# Reading an antibody interface with an Imm50 family immunity protein

We begin with an antibody Fv, a pair of heavy and light variable domains, modelled against an Imm50 family immunity protein from Propionibacterium.

Target sequence: MRRSNVEYPLHDWWAANISGSRGLFEVFGGRPANLDAAVCNAIRFDPFPSSAFLEIELADFPDEPPPRWVSNEYDTVALKIQMTGCHDLSASGTLEPCSITITPSTEGNYTVLASDNFNFSFAAKYSLISTMRAIKSSRTNGQFEIG

Starting design: VH: EVQLQQSGPELVQPGASVKISCKTSGYSLIFFYMHWVKQSHGKSLEWIGGIDFAFDITSYKQSFKDKATLTVDKSSSTAYMELNSLTSEDSAVYYCATTTLLYWGQGTLVTVSA VL: DILLTQSPAILSVSPGERVSFSCRASQSVGSAVHWFQQRINGSPRLLIEYATTLASGIPSRFSGSGSGTDFTLTINSVESEDIADYYCQQYYYEPLTFGSGTKLEIK

Structure prediction before any mutation:
């Protein structure tokens, strides 16, 4: 079996330093799945410990998904992301699904911004992709429109 | 503060195997990608590979792919590196380090006797 | 593999002098370069990340510059505690690679 030199993007990818990101990279066939047009459907903040839990549906989908995903007609990758060491939380606006940006910083810190009608921001020290699943998007089935 | 505590020095015979441990404290290991790095005496640092604890995904430098095996025990917050078929060229200090290489273990000296 | 070439192998300077360490990559790595200090019998210590960002707890006499293929670490006024080996490291692509190092000696 030929082992290719897959170039893992350690510096510019939103998930580069997030635990679990290499699994996401592999599911996408060795490319960095982006957050463009991704939708954050839920967020939970816990004060003990200072944590955030994000539920995100990617607009991006693998070109050659795992066989288990193909046979079930899935069209959406759903992530659960757990963050710890959270601080500087700000939130405002109308509670509804929102777009999301995650920006890595020094020492593995992250800045999270959501910027549609529901806006939030916070910083976090560590991050983990705790769940990666394929689903049939309710937005596709329910004719949901963003935007 | 995150701290990485490695197992103690090893003196082994050629052909043997060793298993080096790296225990994390301060945060759960599942939040880290653990790098392993080799430093031969008086020489530079050489990346061996790393392990993503969330999904147990490993990556190896090609020259180490048949030499090193990276594993984790999430319940004890401990990462392991096993080196097999040791030769004198494997004598070195081995380090573990976290995701962005900010936190490093103290190093484990492995000496392969002639 | 991306080769990092450090020069010179040894720098010998007097306390209070400004010193610069050179690192050249065999191909562009953008700004994806770290700098490490390693004192005798010590673990590597992150000094500079992303070519120019001073790591937490590192004295301001250390600074980094460069992008693409040419990178520089500078100590603007060397102190005796700076006796160490200094390494550049790229994280643009795997495998991660380190430079051969520059030893700093104080006269």
């Amino acid at each position: 079996m030929r082992r290719s030199n897959v170039e893992y993007p350690l510096h510019d990818w939103w998930a580069a330093n997030i635990s679990g990101s290499r699994g996401l990279f592999e599911v996408f066939g060795g490319r960095p799945a982006n957050l463009d047009a991704a939708v954050c459907n839920a967020i939970r903040f816990d004060p003990f410990p200072s944590s955030a839990f994000l539920e995100i549906e990617l607009a991006d989908f693998p070109d050659e998904p795992p066989p288990r995903w193909v046979s079930n007609e899935y069209d959406t990758v759903a992530l659960k992301i757990q963050m710890t060491g959270c601080h500087d939380l700000s939130a405002s606006g109308t509670l509804e699904p929102c777009s999301i940006t995650i920006t890595p910083s020094t020492e593995g810190n992250y800045t999270v911004l959501a910027s549609d009608n529901f806006n939030f921001s916070f910083a976090a020290k560590y991050s983990l992709i705790s769940t990666m699943r394929a689903i049939k998007s309710s937005r596709t089935n329910g004719q949901f429109e963003i935007g | 503060e995150v701290q990485l505590q490695q197992s103690g020095p090893e003196l082994v015979q050629p052909g043997a195997s060793v298993k080096i441990s790296c225990k994390t404290s301060g945060y759960s290991l599942i939040f880290f990608y653990m790098h392993w790095v080799k430093q031969s005496h008086g020489k530079s640092l050489e990346w061996i590979g790393g392990i993503d604890f969330a999904f147990d995904i490993t990556s190896y430098k090609q020259s180490f792919k048949d030499k090193a095996t990276l594993t984790v025990d999430k319940s004890s917050s401990t990462a392991y590196m096993e080196l097999n078929s040791l030769t004198s060229e494997d004598s070195a200090v081995y380090y573990c380090a976290t995701t962005t290489l900010l936190y490093w273990g103290q190093g484990t000296l492995v000496t392969v006797s002639a | 593999d991306i080769l990092l070439t450090q020069s010179p192998a040894i720098l010998s300077v007097s306390p209070g002098e400004r010193v610069s360490f050179s690192c050249r990559a065999s191909q562009s790595v953008g700004s994806a370069v770290h700098w490490f200090q390693q004192r005798i019998n010590g673990s590597p210590r992150l000094l500079i990340e992303y070519a120019t960002t001073l790591a937490s707890g590192i004295p301001s006499r250390f600074s980094g510059s460069g992008s693409g293929t040419d990178f520089t670490l500078t100590i603007n006024s060397v102190e005796s505690e700076d006796i160490a080996d200094y390494y550049c490291q790229q994280y643009y692509y795997e495998p991660l690679t380190f430079g051969s190092g520059t030893k700093l000696e104080i006269k």

Numbering runs sequentially along each chain. All structures here are computed, and each change in binding is a model's judgment of the interface, with nothing measured.

Look first at how the heavy chain sits. CDR-H1 lays aromatic side chains over the target's strands around Y126. CDR-H2 reaches target G20 and R22, and CDR-H3 touches target N17 and E107. On the light chain, CDR-L3 meets the target's N-terminal loop at E7, L10 and H11, while CDR-L2 lies by target T106 and E107.

Each design is made from, and compared with, the best one so far, which we call the template.

## Design 1

Our first replacement is Y to K at position 27 of the heavy chain. This CDR-H1 tyrosine rests against target Y126.

Predicted binding is far weaker, and the model cannot place the antibody with confidence. A flexible, charged lysine is probably a poor substitute for a broad ring beside another aromatic. We keep the starting design.

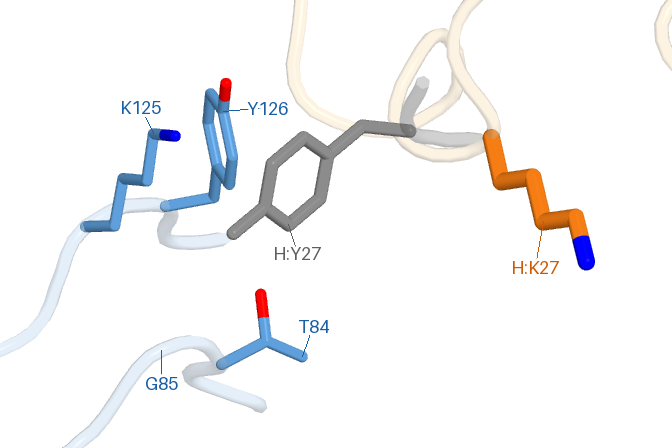
Heavy Y to K at position 27 near target T84 and Y126, with the old side chain gray, the new one orange and target residues blue. Dashes in these pictures mark polar contacts in a single prediction; the text goes by what most predictions agree on, which may be fewer bonds.

## Design 2

Now take Y to W at position 91 of the light chain, in CDR-L3. The tyrosine lies against target L10 and H11.

This design comes out behind in the prediction, with no reliable pose to inspect. The larger indole ring may be awkward to fit in this template, though we have no contacts to confirm that. The tyrosine stays.

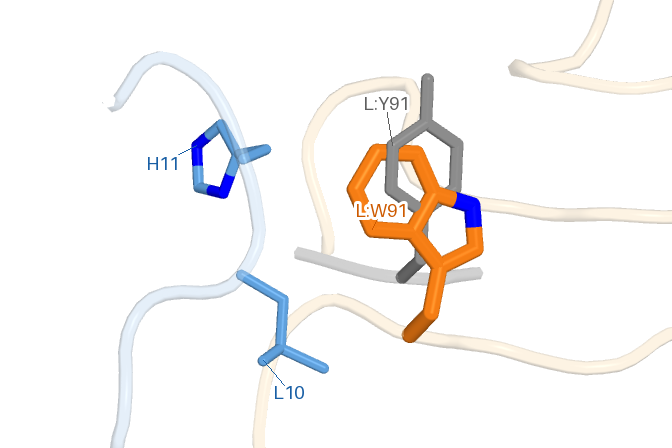
Light Y to W at position 91, with target L10 and H11.

## Design 3

Here two heavy-chain replacements come together: Y to P at position 33 and F to P at position 53. Heavy Y33 lies along target R22 and hydrogen-bonds to it, while heavy F53 has no consistent contact with the target.

The pair is predicted to destabilize the complex severely, and the placement becomes uncertain. Losing the ring beside the arginine could matter, as could forcing proline's restricted backbone into either loop. We cannot separate these effects, and we keep neither replacement.

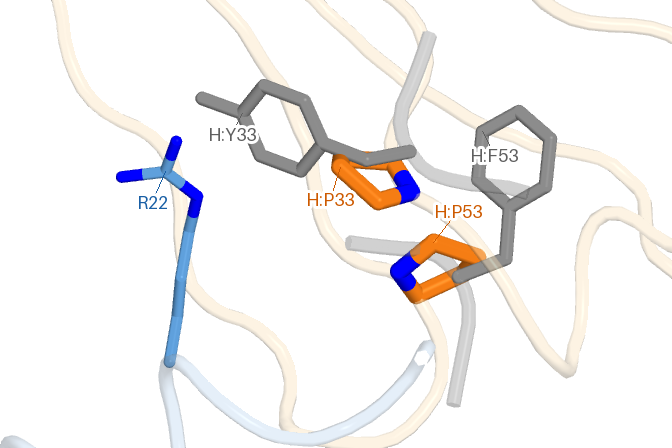
Heavy Y to P at position 33 and F to P at position 53, laid onto the earlier pose beside target R22.

## Design 4

Next come I to L at position 57 of the heavy chain and E to D at position 94 of the light chain. Heavy I57 touches target R22 and E26, and light E94 forms a salt bridge with that same arginine.

Together they are predicted to impair binding greatly, and no dependable pose emerges. Leucine moves a branch point, and aspartate shortens the acid's reach by one carbon. Either might upset a close fit around target R22, even though both are chemically conservative. The template is unchanged.

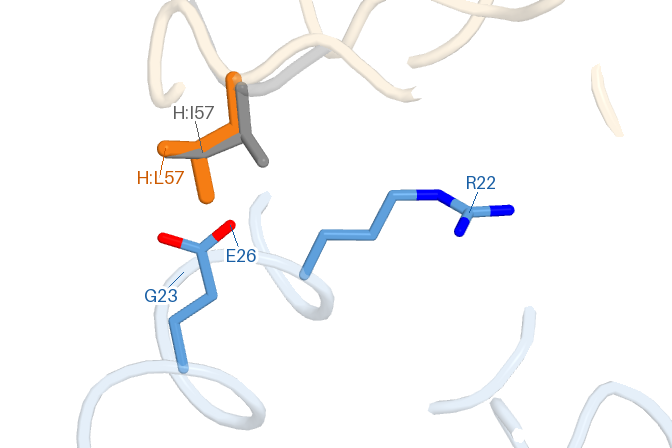
Heavy I to L at position 57, laid onto the earlier pose near target R22, G23 and E26.

## Design 5

Consider A to L at position 54 of the heavy chain. This CDR-H2 alanine only grazes target S19, G20, L128 and I129.

The leucine version falls far behind in the prediction, and the model is unsure how it docks. Light contact can look like room to grow, but the likely reading is that this gap suits a methyl group and little more. Alanine remains.

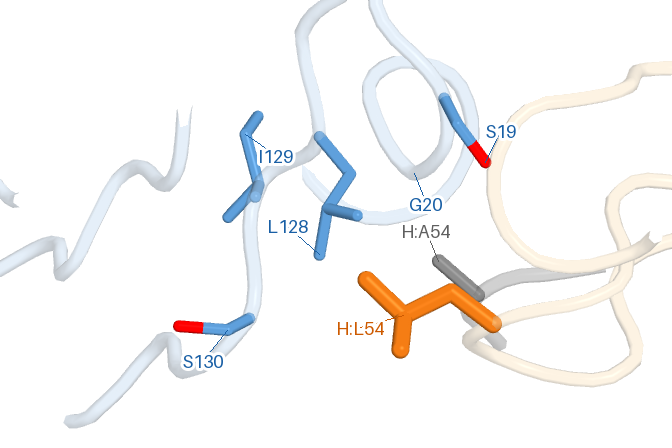
Heavy A to L at position 54, among target S19, G20, L128 and I129.

## Design 6

We turn to V to I at position 29 of the light chain. This CDR-L1 valine makes no lasting contact with the target.

Predicted binding is stronger, and this becomes our template. The isoleucine also stays clear of the target, but the backbone of light Y92 gains a hydrogen bond to target H11. Perhaps the extra carbon adjusts packing within the light chain and so repositions CDR-L3.

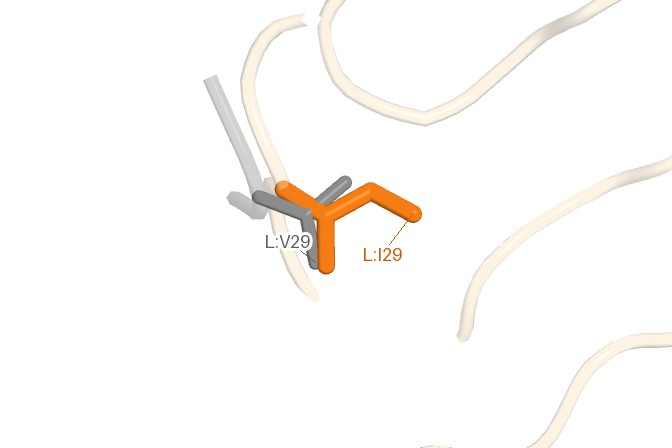
Light V to I at position 29, with no target residue near enough to draw.

## Design 7

Back in CDR-H1, we have I to P at position 30 of the heavy chain. The isoleucine's side chain meets target L128, and its backbone hydrogen-bonds to target S19.

Proline is predicted to destabilize the complex by a wide margin, leaving no trustworthy pose. It offers less hydrophobic reach and restricts the backbone, which could disturb both interactions. We retain the isoleucine.

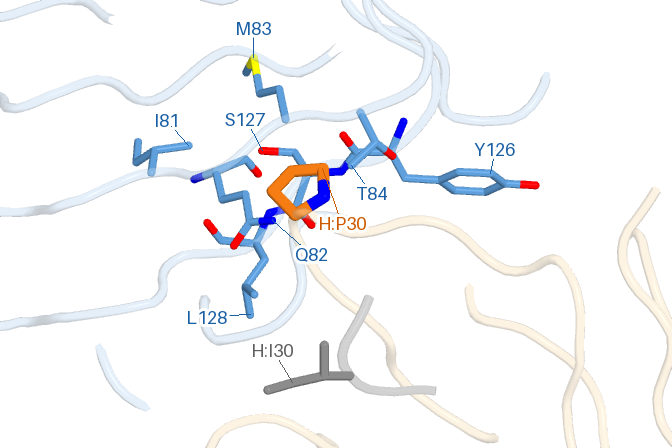
Heavy I to P at position 30, laid onto the earlier pose near target Q82, Y126 and L128.

## Design 8

This design combines F to N at position 31 and F to Q at position 53, both in the heavy chain. Heavy F31 spreads across target Q82, T84, Y126, S127 and L128, whereas heavy F53 has no regular target partner.

Predicted binding is much weaker, and the docking is unresolved. Putting a small amide in place of the well-seated ring at position 31 is the obvious suspect. Still, heavy F53 may support its own loop, so the cause stays open. Both phenylalanines remain.

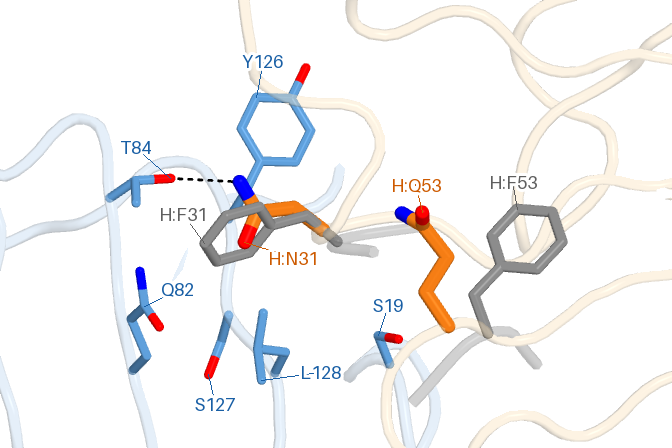
Heavy F to N at position 31 and F to Q at position 53, with target S19, Q82, T84, Y126 and L128.

## Design 9

We revisit the heavy chain with I to S at position 57, this time alone. The isoleucine sits against target R22 and E26.

The replacement is predicted to impair binding sharply, again without a credible pose. Those target residues are charged, but their carbon stems offer a nonpolar surface that serine is probably too small and polar to cover. The template stands.

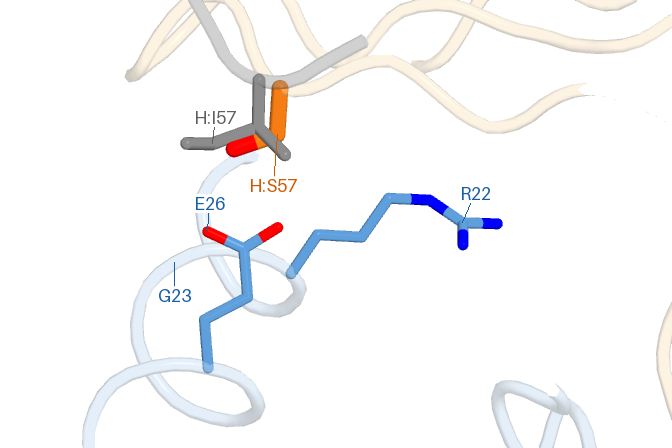
Heavy I to S at position 57, beside target R22, G23 and E26.

## Design 10

Here is Y to W at position 91 of the light chain again, now with light I29 in place. In this template the tyrosine contacts target L10.

This time tryptophan comes out ahead in the prediction, and we carry it forward. It also rests on target L10, where a broader ring plausibly covers more of the leucine. Only light position 29 distinguishes this from design 2, so the benefit seems to depend on the surrounding loops, although the contacts do not show how.

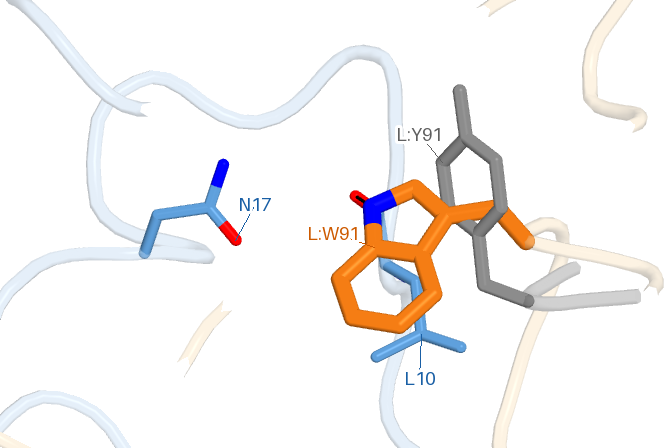
Light Y to W at position 91, with target L10 and N17.

## Design 11

Now try A to V at position 32 of the light chain. In the current template, this CDR-L1 alanine has no persistent target contact.

The complex is predicted to be greatly destabilized. Valine does reach target H11, but heavy Y33 loses its hydrogen bond to target R22. Backbone hydrogen bonds also disappear between light Y92 and target L10, and between light E94 and target Y8. The added bulk seems to push the target's loop out of position, so we keep alanine.

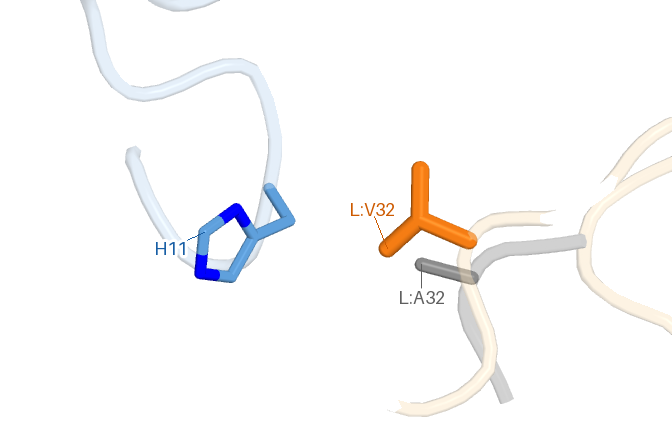
Light A to V at position 32, next to target H11.

## Design 12

The next replacement is W to I at position 91 of the light chain, where the tryptophan lies on target L10.

Predicted binding is weaker, so tryptophan stays. Isoleucine still touches that leucine, yet contacts vanish elsewhere: heavy T100 with target N17, heavy L102 with target E107, and light E49 with target T106. In this template, the large ring may help set the angle of the whole antibody, which hydrophobicity alone would not do.

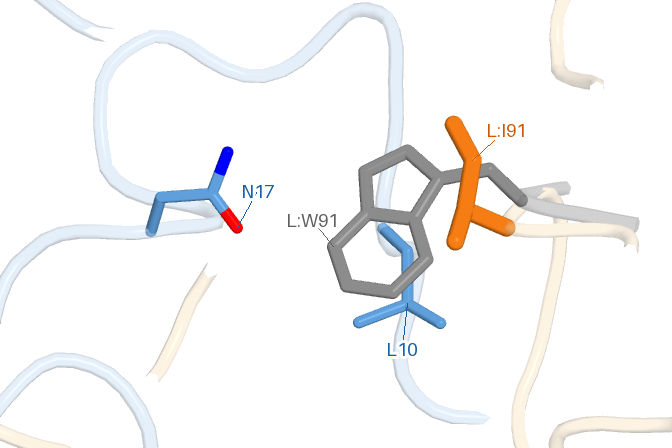
Light W to I at position 91, near target L10 and N17.

## Design 13

We now pair Y to F at position 33 of the heavy chain with Q to E at position 90 of the light chain. Heavy Y33 packs against target R22 and hydrogen-bonds to it. Light Q90 makes no sustained target contact.

The combination is predicted to improve binding, and both replacements enter the template. Phenylalanine keeps the packing on target R22 without the hydrogen bond, light E90 stays off the target, and light E94 loses a contact with target L10. The hydroxyl appears dispensable here, but these contacts do not explain the gain, and we cannot assign it to either replacement.

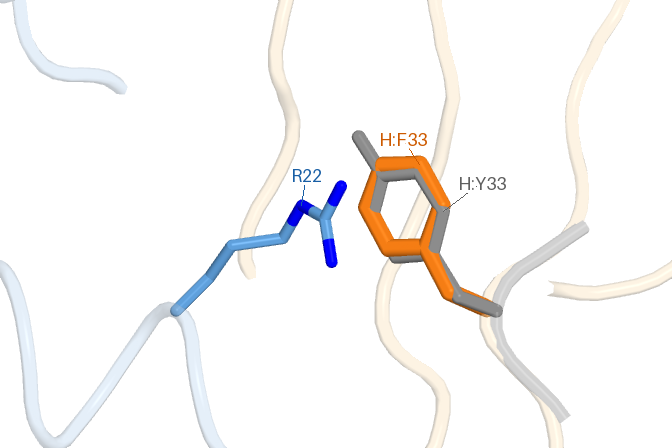
Heavy Y to F at position 33, against target R22.

## Design 14

Both replacements here are in the light chain: A to V at position 32 and Y to K at position 93. Light A32 now touches target H11, and light Y93 leans on target E7.

This design ends up behind in the prediction, and we keep neither change. Valine maintains the contact with target H11, and lysine adds a salt bridge to target E7. However, heavy F55 leaves target M132, and the backbone hydrogen bond between light E94 and target Y8 breaks. That bond also broke in design 11, which points toward the valine.

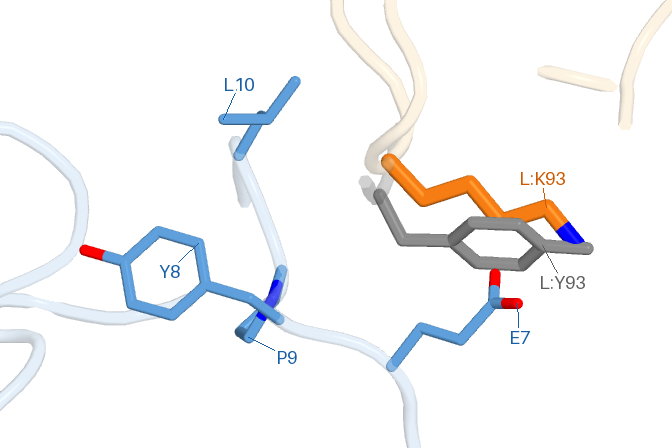
Light Y to K at position 93, alongside target E7, Y8, P9 and L10.

## Design 15

Take Y to K at position 93 again, now with T to S at position 52, both in the light chain. Light Y93 contacts target E7, while light T52 in CDR-L2 has no steady partner on the target.

Predicted binding is essentially unchanged, and the template stays. Serine makes no steady contact either, and lysine again packs on target E7 and forms the salt bridge. That pairing may merely offset the loss of the ring and the cost of shedding water. Since lysine is tolerated here, valine looks more likely to explain design 14.

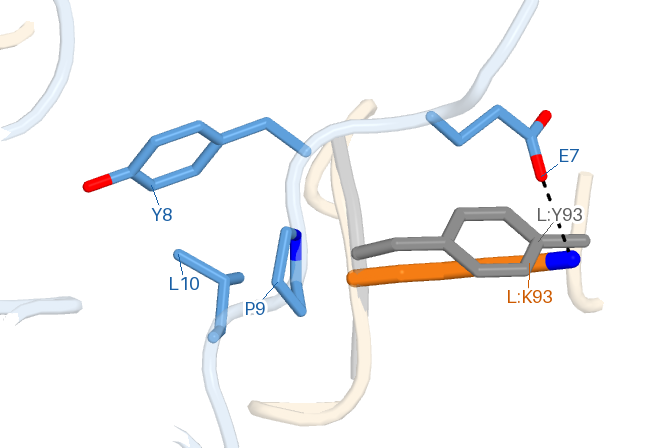
Light Y to K at position 93, with target residues E7 through L10.

## Design 16

Here we make F to H at position 33 of the heavy chain and Y to R at position 92 of the light chain. Heavy F33 rests on target R22. Light Y92 touches target H11 and shares a backbone hydrogen bond with target L10.

Predicted binding is weaker, so neither replacement is kept. Histidine leaves target R22 and hydrogen-bonds to the backbone of target I18. The new arginine preserves the backbone bond but loses target H11. Hydrogen bonds also appear from heavy D52 to the backbone of target R22, from heavy S59 to target R22, and from the backbone of heavy A54 to target S19. They apparently fail to repay the lost aromatic packing, though we cannot say which replacement costs more.

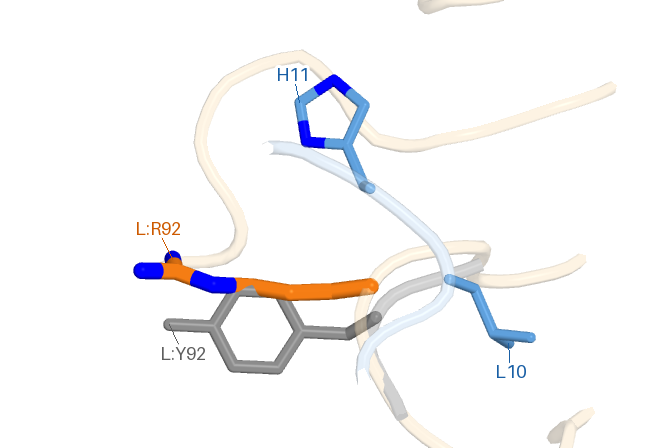
Light Y to R at position 92, near target L10 and H11.

## What the target wants

The best overall is design 13. It carries V to I at position 29, Q to E at position 90 and Y to W at position 91 in the light chain, plus Y to F at position 33 in the heavy chain. Its predicted binding is far stronger than at the start, and its interface is modelled with confidence.

Final design: VH: EVQLQQSGPELVQPGASVKISCKTSGYSLIFFFMHWVKQSHGKSLEWIGGIDFAFDITSYKQSFKDKATLTVDKSSSTAYMELNSLTSEDSAVYYCATTTLLYWGQGTLVTVSA VL: DILLTQSPAILSVSPGERVSFSCRASQSIGSAVHWFQQRINGSPRLLIEYATTLASGIPSRFSGSGSGTDFTLTINSVESEDIADYYCQEWYYEPLTFGSGTKLEIK

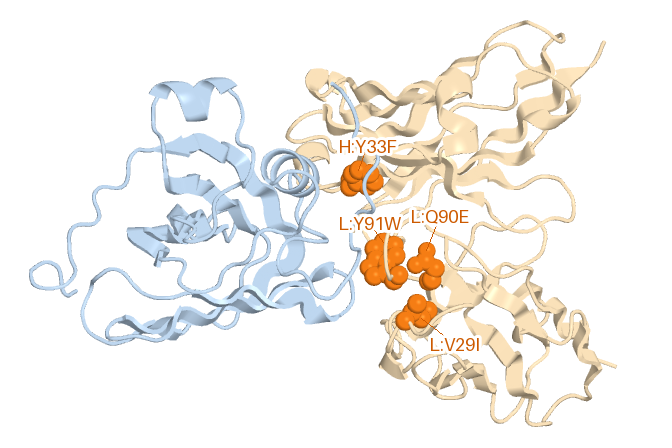
The whole final complex, with the target pale blue, the binder pale orange and side chains that differ from the start as orange spheres.

The predictions favor aromatic and hydrophobic cover for the target's strands: heavy Y27 and F31 by target Y126, and heavy I30 by target L128. Around target R22, they favor a ring such as heavy F33, the branched side chain of heavy I57, and an acid with the reach of light E94.

At the target's N-terminal loop, they favor light W91 on target L10, provided light I29 accompanies it. Light Y92 and E94 supply backbone hydrogen bonds to target L10 and Y8 that appear worth preserving. Light position 93 seems more forgiving, accepting tyrosine or lysine beside target E7.

Finally, the predictions argue for keeping heavy position 54 and light position 32 small, and against putting prolines in the contacting heavy loops or polar side chains in place of their packing residues. A new salt bridge or hydrogen bond is no assurance of better predicted binding, so judge each replacement by how the whole interface responds.